An arginine on a helix of the target, a DUF86 domain-containing protein from Cyanophyceae, is the most distinctive residue of this site, with the binder's CDR3 loop gathered around it. The binder is a 124-residue nanobody, numbered sequentially rather than by an antibody scheme. Every structure here, and every gain or loss in binding, is a computational estimate, not a measurement.

Target sequence: MENNDEKLSAILYQITIIGEATKRLSVIFRQQHPEIPWREMAGMRDVIVHKYDQLDLDVVWDIVENKLTELLKAIAPLL

Starting nanobody: QVKLEESGGGLVQAGGSLRLSCAASERISGIYFLAWFRQAPGAEREFVAVIISGSGNTYYADSVKGRFTISRDNAKVTVYLQMNNLKREDTAVYFCAVLDFGDDDDYFGLDNYWGQGTQVTVSS

The two are predicted to dock like this:
């Protein structure tokens, strides 16, 4: 990444995309799909918030660009 | 559903000041980011400032650091952007955003909300 401004902006944008995707994950849907690692996903959210505030943006970028995005793609057909 | 309403935009001479406000329709519990973005004509939307609800820490784009201050009202989910020493390059539509990380430890619940935007125009 060239600088912190570009990393901060890119991360925040990816978070908004992830947020739109998660709006369809209702309590009922999550109860119907226990095979999906919901607790591991919640752990990723916690790391995002913690590492963002510490400016460890490489870790946050990896989670939002790769790990969460890939998991949400796997969930999408079940919706 | 949280709805966001921006206000405070307008026309201002270079060197002047404006204060933008963004009010949420309901309280948000847990940890969330409150952010301002802006978009000039023909440009990509860019980050301006963010405040983190838990820590209260703030971060700014280099282009506005020292001139803009983000703050919030703890009684309501209301975020402000104080813009001082405005320049022509600050001309843009300004959007507020809430990135809601929630407070449930057992599942991922990230909600995000955007306002409709408010125009800021800086004349020379």

At the start, the CDR3 backbone hydrogen-bonds to that arginine, target R45. CDR1 and framework side chains cover target L12 and V49, while CDR2 meets target Y52 and D53. Each round mutates the parent, the best design so far, and is compared with it. All mutations are in the binder.

## Round 1: D105M

The predicted outcome of D105M is a much less stable complex. Binder D105 in CDR3 lies near the like charge of target D46, so removing it might seem helpful. Yet the methionine variant has no reliable pose, and the parent's contacts do not explain the loss.

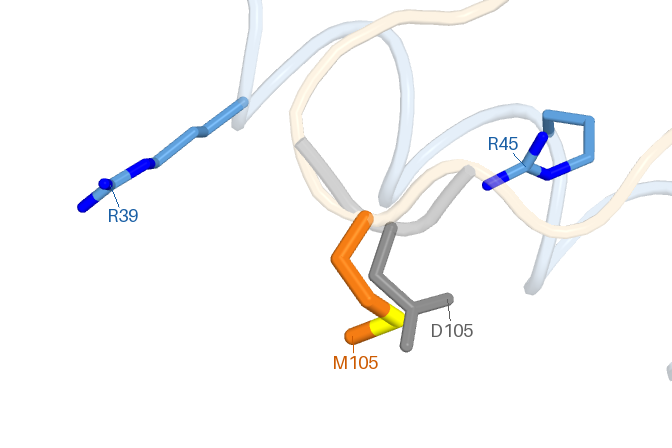
D105M near target R39 and R45, with the old side chain gray, the new one orange and target residues blue. Each close-up shows one of several predicted models, with close polar atoms joined by dashes; some don't hold up in repeat predictions, and the text doesn't count them.

## Round 2: F108Q

In the F108Q variant, the modelled hold on the target is far weaker. Binder F108 in CDR3 sits among target I18, T22, M41, A42, R45 and L68. Glutamine gives no dependable pose, plausibly because a polar amide replaces a ring in largely nonpolar surroundings.

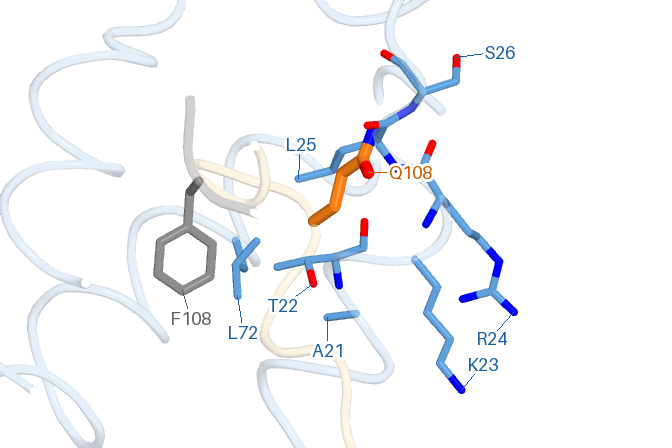
F108Q laid onto the parent's pose, with target T22, K23 and L25.

## Round 3: S55K, Y107W and L110I

Following S55K, Y107W and L110I, the complex shows impaired predicted binding. In the parent, S55 in CDR2 hydrogen-bonds to target D53, while in CDR3 Y107 leans on target R30 and L110 covers target I15, I18 and G19. The variant cannot be placed with confidence, and the three effects cannot be separated.

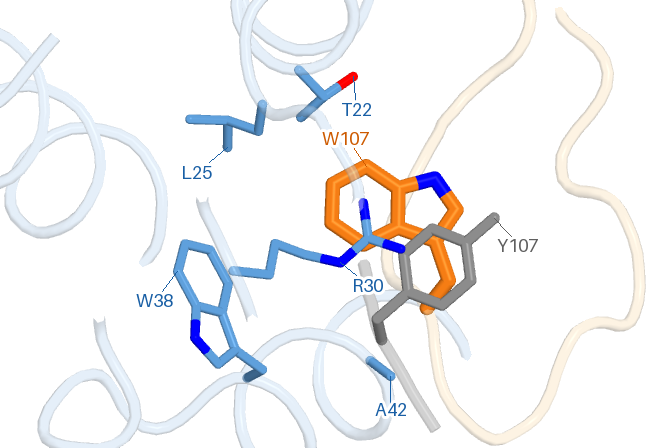
Y107W with target T22, L25, R30, W38 and A42.

## Round 4: F108W and L110R

F108W with L110R likely disfavors complex formation, by a wide computed margin. No credible pose emerges. Tryptophan enlarges a ring that is already well surrounded, and arginine brings charge to the nonpolar patch at target I15 and I18. Either could be responsible.

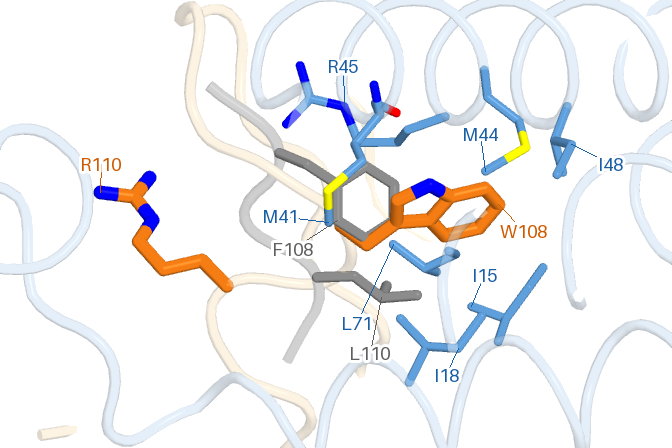
F108W and L110R with target I15, I18, M41 and R45.

## Round 5: N57H, F108E and N112Y

Together, N57H, F108E and N112Y greatly destabilize the modelled complex. Binder N57 in CDR2 hydrogen-bonds to target D53, and binder N112 in CDR3 to the backbone of target T16. The variant's position is unresolved. A carboxylate replacing the F108 ring is a reasonable suspect, though it is not tested alone.

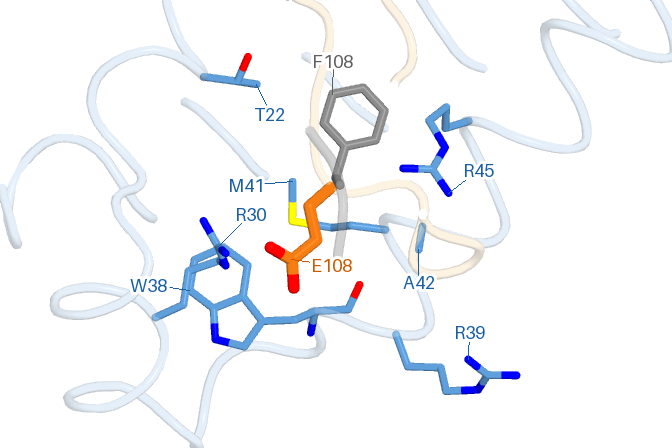
F108E laid onto the parent's pose, with target T22, M41, A42 and R45.

## Round 6: Y59S and F108W

In the Y59S/F108W variant, the predicted hold is weaker. Binder Y59 in CDR2 hydrogen-bonds to both the side chain and backbone of target D53 and rests on target L55, whereas serine only contacts target L8. Tryptophan keeps target I18, A42, R45 and L68 but loses T22 and M41. Both mutations give up contacts, so both may contribute.

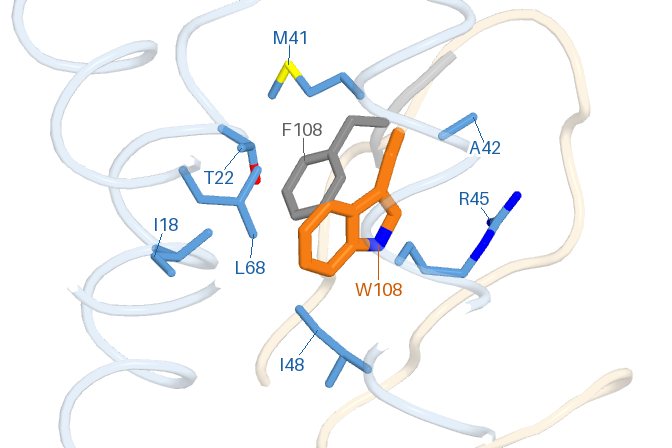
F108W with target I18, T22, M41, A42, R45 and L68.

## Round 7: F101Y

Following F101Y, computed binding is severely impaired. Binder F101 in CDR3 lies against target I15, R45, I48 and V49. Tyrosine adds only a hydroxyl, yet no trustworthy pose remains, suggesting that this nonpolar spot lacks room or a hydrogen-bond partner for it.

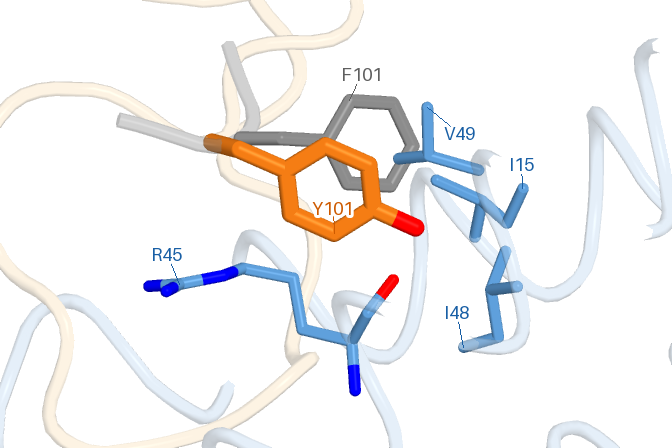
F101Y laid onto the parent's pose, with target I15, R45, I48 and V49.

## Round 8: Y59S and L110Q

Y59S with L110Q is predicted to disfavor complex formation strongly, and the pose is uncertain. Serine is probably too short to replace the tyrosine's bonds to target D53, and glutamine puts a polar group by target I15 and I18. Their shares of the loss are unknown.

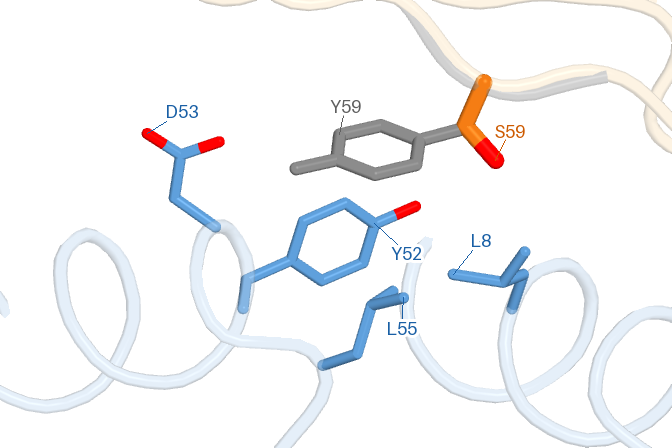
Y59S laid onto the parent's pose, with target L8, Y52, D53 and L55.

## Round 9: I31K and L110I

The predicted outcome of I31K and L110I is a more stable complex, and this variant becomes the parent. In CDR1, lysine keeps the isoleucine's contact with target V49. Binder I110 stays on target I15 and G19 but loses I18 and the backbone bond to T22. Elsewhere, binder F37, V50 and Y59 gain packing on target T16, L12 and L8, respectively, while other contacts lapse. These exchanges do not clearly explain the gain, and neither mutation can be credited alone.

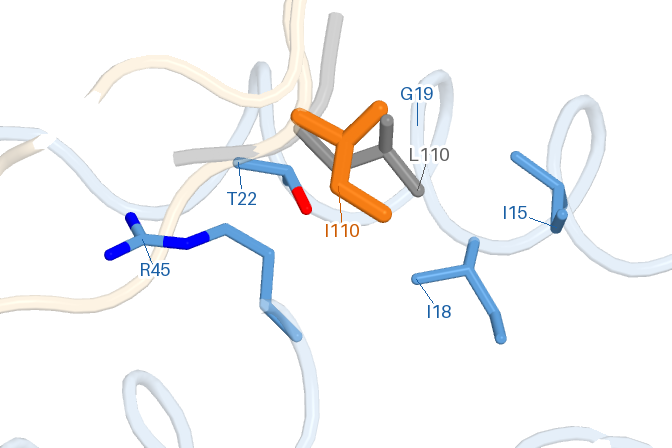
L110I with target I15, I18, G19, T22 and R45.

## Round 10: F33E

In the F33E variant, the computed hold is much weaker, with no settled pose. Binder F33 in CDR1 bridges target L12, V49 and Y52. Glutamate presumably sacrifices that packing and brings a charge to a surface that cannot compensate for it.

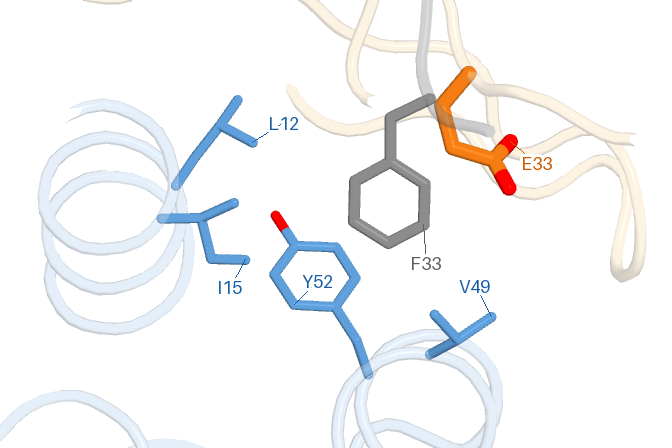
F33E laid onto the parent's pose, with target L12, I15, V49 and Y52.

## Round 11: L99F, F108Y and N112F

Following L99F, F108Y and N112F, predicted binding falls sharply. In the parent's CDR3, L99 touches target T16, F108 lies against target M41 and L68, and N112 hydrogen-bonds to target T16 and E20. Every replacement is larger, so crowding is possible, but without a reliable pose the cause stays open.

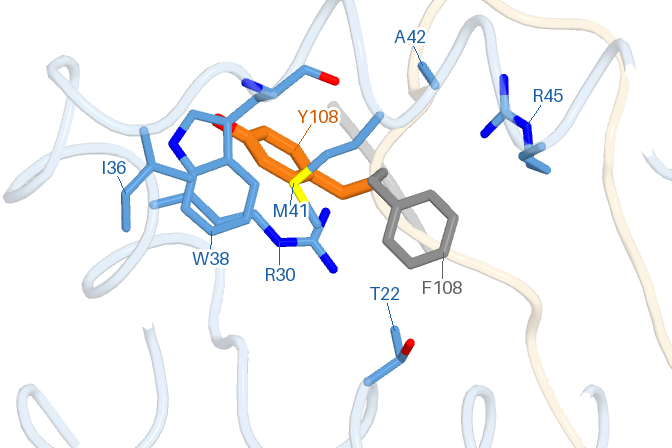
F108Y laid onto the parent's pose, with target T22, M41, A42 and R45.

## Round 12: G109Q

G109Q likely favors complex formation, according to the prediction, and is carried forward. Like the glycine, the glutamine in CDR3 only grazes target T22 and R45, so direct contacts do not account for the gain. Binder N57 and Y59 now pack against target D53. Replacing a flexible glycine may steady the loop.

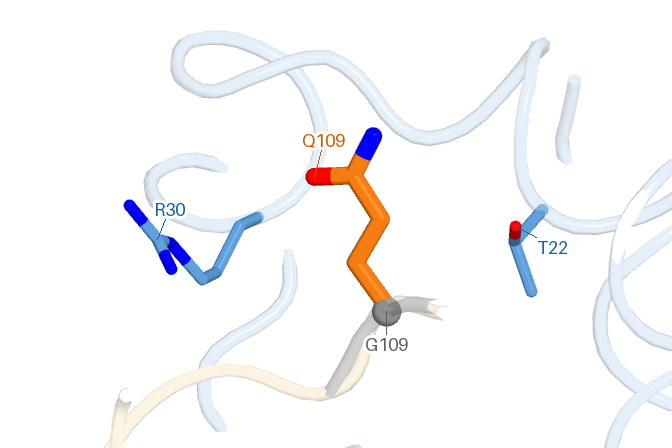
G109Q with target T22 and R30.

## Round 13: D104E, Y107E and F108A

Combining D104E, Y107E and F108A leaves the modelled complex far less stable and its pose undefined. Binder D104 and Y107 bond to target R45 through their backbones, and the Y107 ring lies on target L25 and R30. Alanine removes the F108 ring, a likely cost given round 2, though the glutamates may also matter.

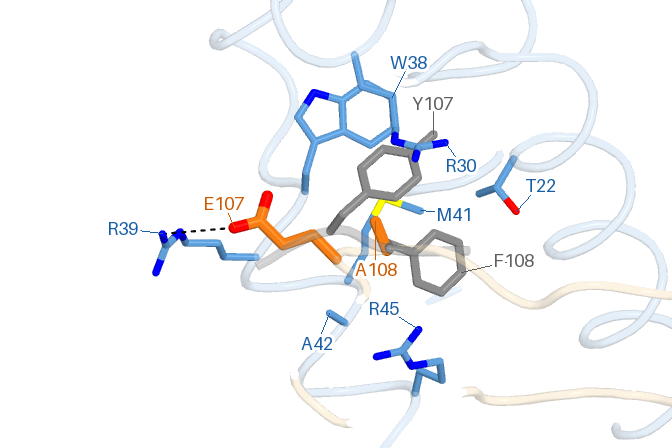
F108A and Y107E with target R30, M41, A42 and R45.

## Round 14: D105P, Y107V and N112A

In the D105P/Y107V/N112A variant, the predicted hold is stronger, making it the new parent. Proline removes the like charge near target D46 and makes little contact itself. Valine gives up target L25 and R30 but keeps the backbone bond to R45. Alanine still covers target T16 and G19, without the asparagine's hydrogen bonds.

The backbones of binder F108 and Q109 gain bonds to target R30 and R45, respectively. The loop may therefore be better seated, although some packing is lost and no single mutation is isolated. Since D105M also removes the charge, charge relief alone is an unlikely explanation.

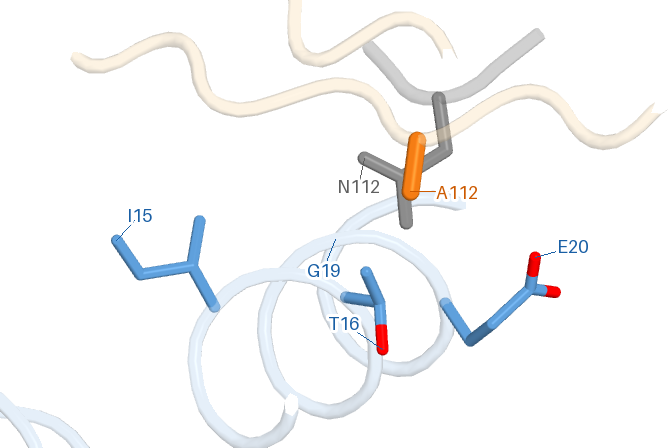
N112A with target I15, T16, G19 and E20.

## Round 15: F108I and Q109Y

Following F108I and Q109Y, modelled binding is greatly impaired. Isoleucine retains target T22, M41, R45 and L68 but loses A42 and the backbone bond to R30. Tyrosine only brushes target R45, and the backbones at binder positions 107 and 109 no longer bond to it. The pair appears to disturb the loop's grip on that arginine.

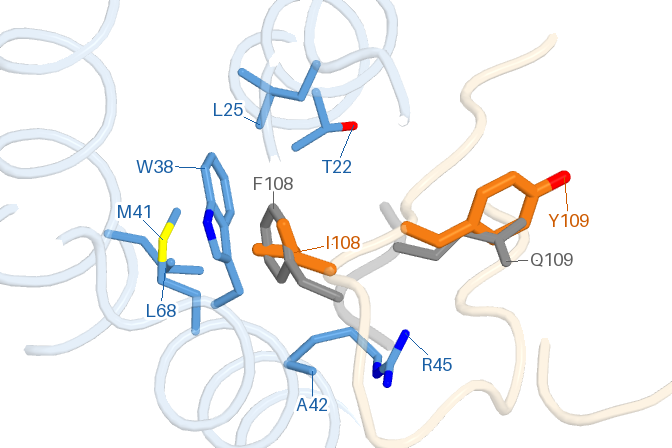
F108I and Q109Y with target T22, M41, A42, R45 and L68.

## Round 16: L99P and P105D

L99P with P105D is expected to disfavor complex formation heavily, and no convincing pose results. Binder L99 spans target L12, I15 and T16 in the parent. Proline shortens that reach and constrains the backbone, while aspartate restores a negative charge that earlier sat near target D46. Either may contribute.

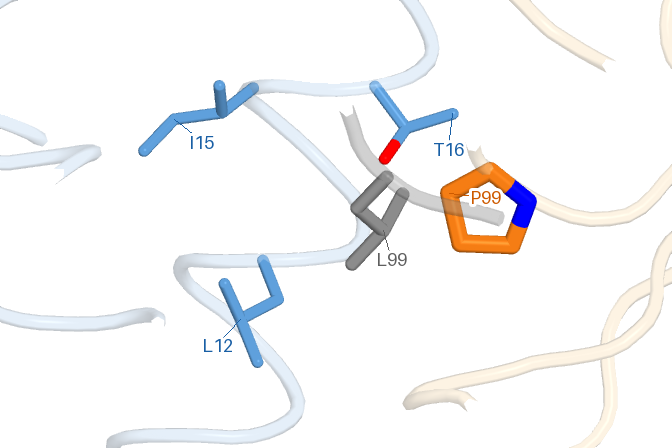
L99P with target L12, I15 and T16.

## Round 17: S55R and Y59L

The computed outcome of S55R and Y59L is a less stable complex. Despite its complementary charge, arginine scarcely reaches target D53, to which the serine hydrogen-bonds. Leucine preserves the tyrosine's packing on target L8, Y52 and L55 but not its bonds to D53. Those hydrogen bonds thus seem to matter beyond the packing.

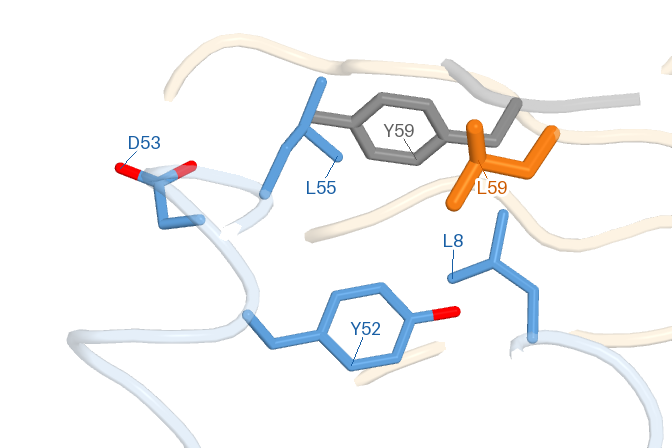
Y59L with target L8, Y52, D53 and L55.

## Round 18: I110K

In the I110K variant, the predicted hold is far weaker and the pose unreliable. Binder I110 rests on target I18 and R45, with a backbone bond to T22. Lysine would place a positive charge beside both nonpolar surface and an arginine, consistent with the losses of the variants carrying arginine or glutamine here.

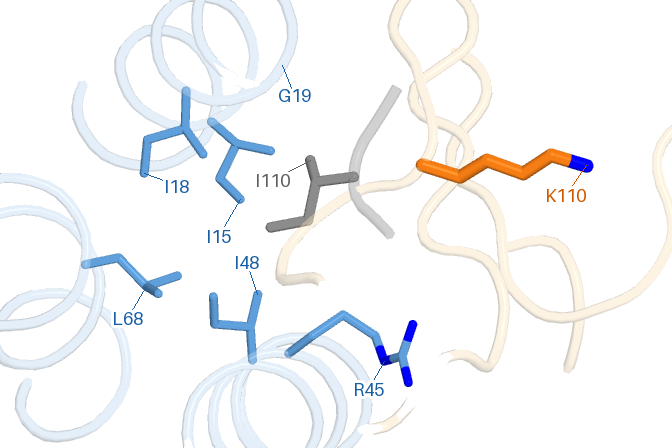
I110K laid onto the parent's pose, with target I15, I18, G19 and R45.

## The resulting design

The best design overall comes from round 14 and carries I31K, D105P, Y107V, G109Q, L110I and N112A. Its predicted binding is far better than that of the start, and its interface is modelled with confidence.

Final nanobody: QVKLEESGGGLVQAGGSLRLSCAASERISGKYFLAWFRQAPGAEREFVAVIISGSGNTYYADSVKGRFTISRDNAKVTVYLQMNNLKREDTAVYFCAVLDFGDDPDVFQIDAYWGQGTQVTVSS

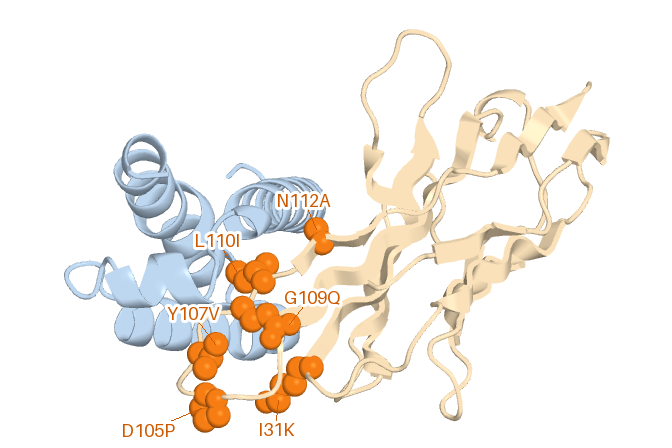
The final complex, with the target pale blue, the binder pale orange and side chains that differ from the start as orange spheres.

## What the target wants

The predictions favor a CDR3 that surrounds target R45 with backbone hydrogen bonds, here from binder positions 101, 104, 107, 108's neighbor 109, and that sets nonpolar side chains alongside. They favor phenylalanine at binder 108, against target M41, A42 and L68, at 101, against target I15 and V49, and at 33, across target L12, V49 and Y52. Aliphatic residues suit binder 99 and 110. Target D53 is best served by the hydrogen bonds of binder S55, N57 and Y59, although these are only tested in combinations.

Room for change lies at binder 31, 105, 107, 109 and 112, with proline at 105, glutamine at 109 and smaller side chains at 107 and 112 in the favored design. The predictions argue against polar or charged groups on the nonpolar patches, against trading the D53 hydrogen bonds for a long basic side chain, and against replacing the key phenylalanines, even with tyrosine at 101.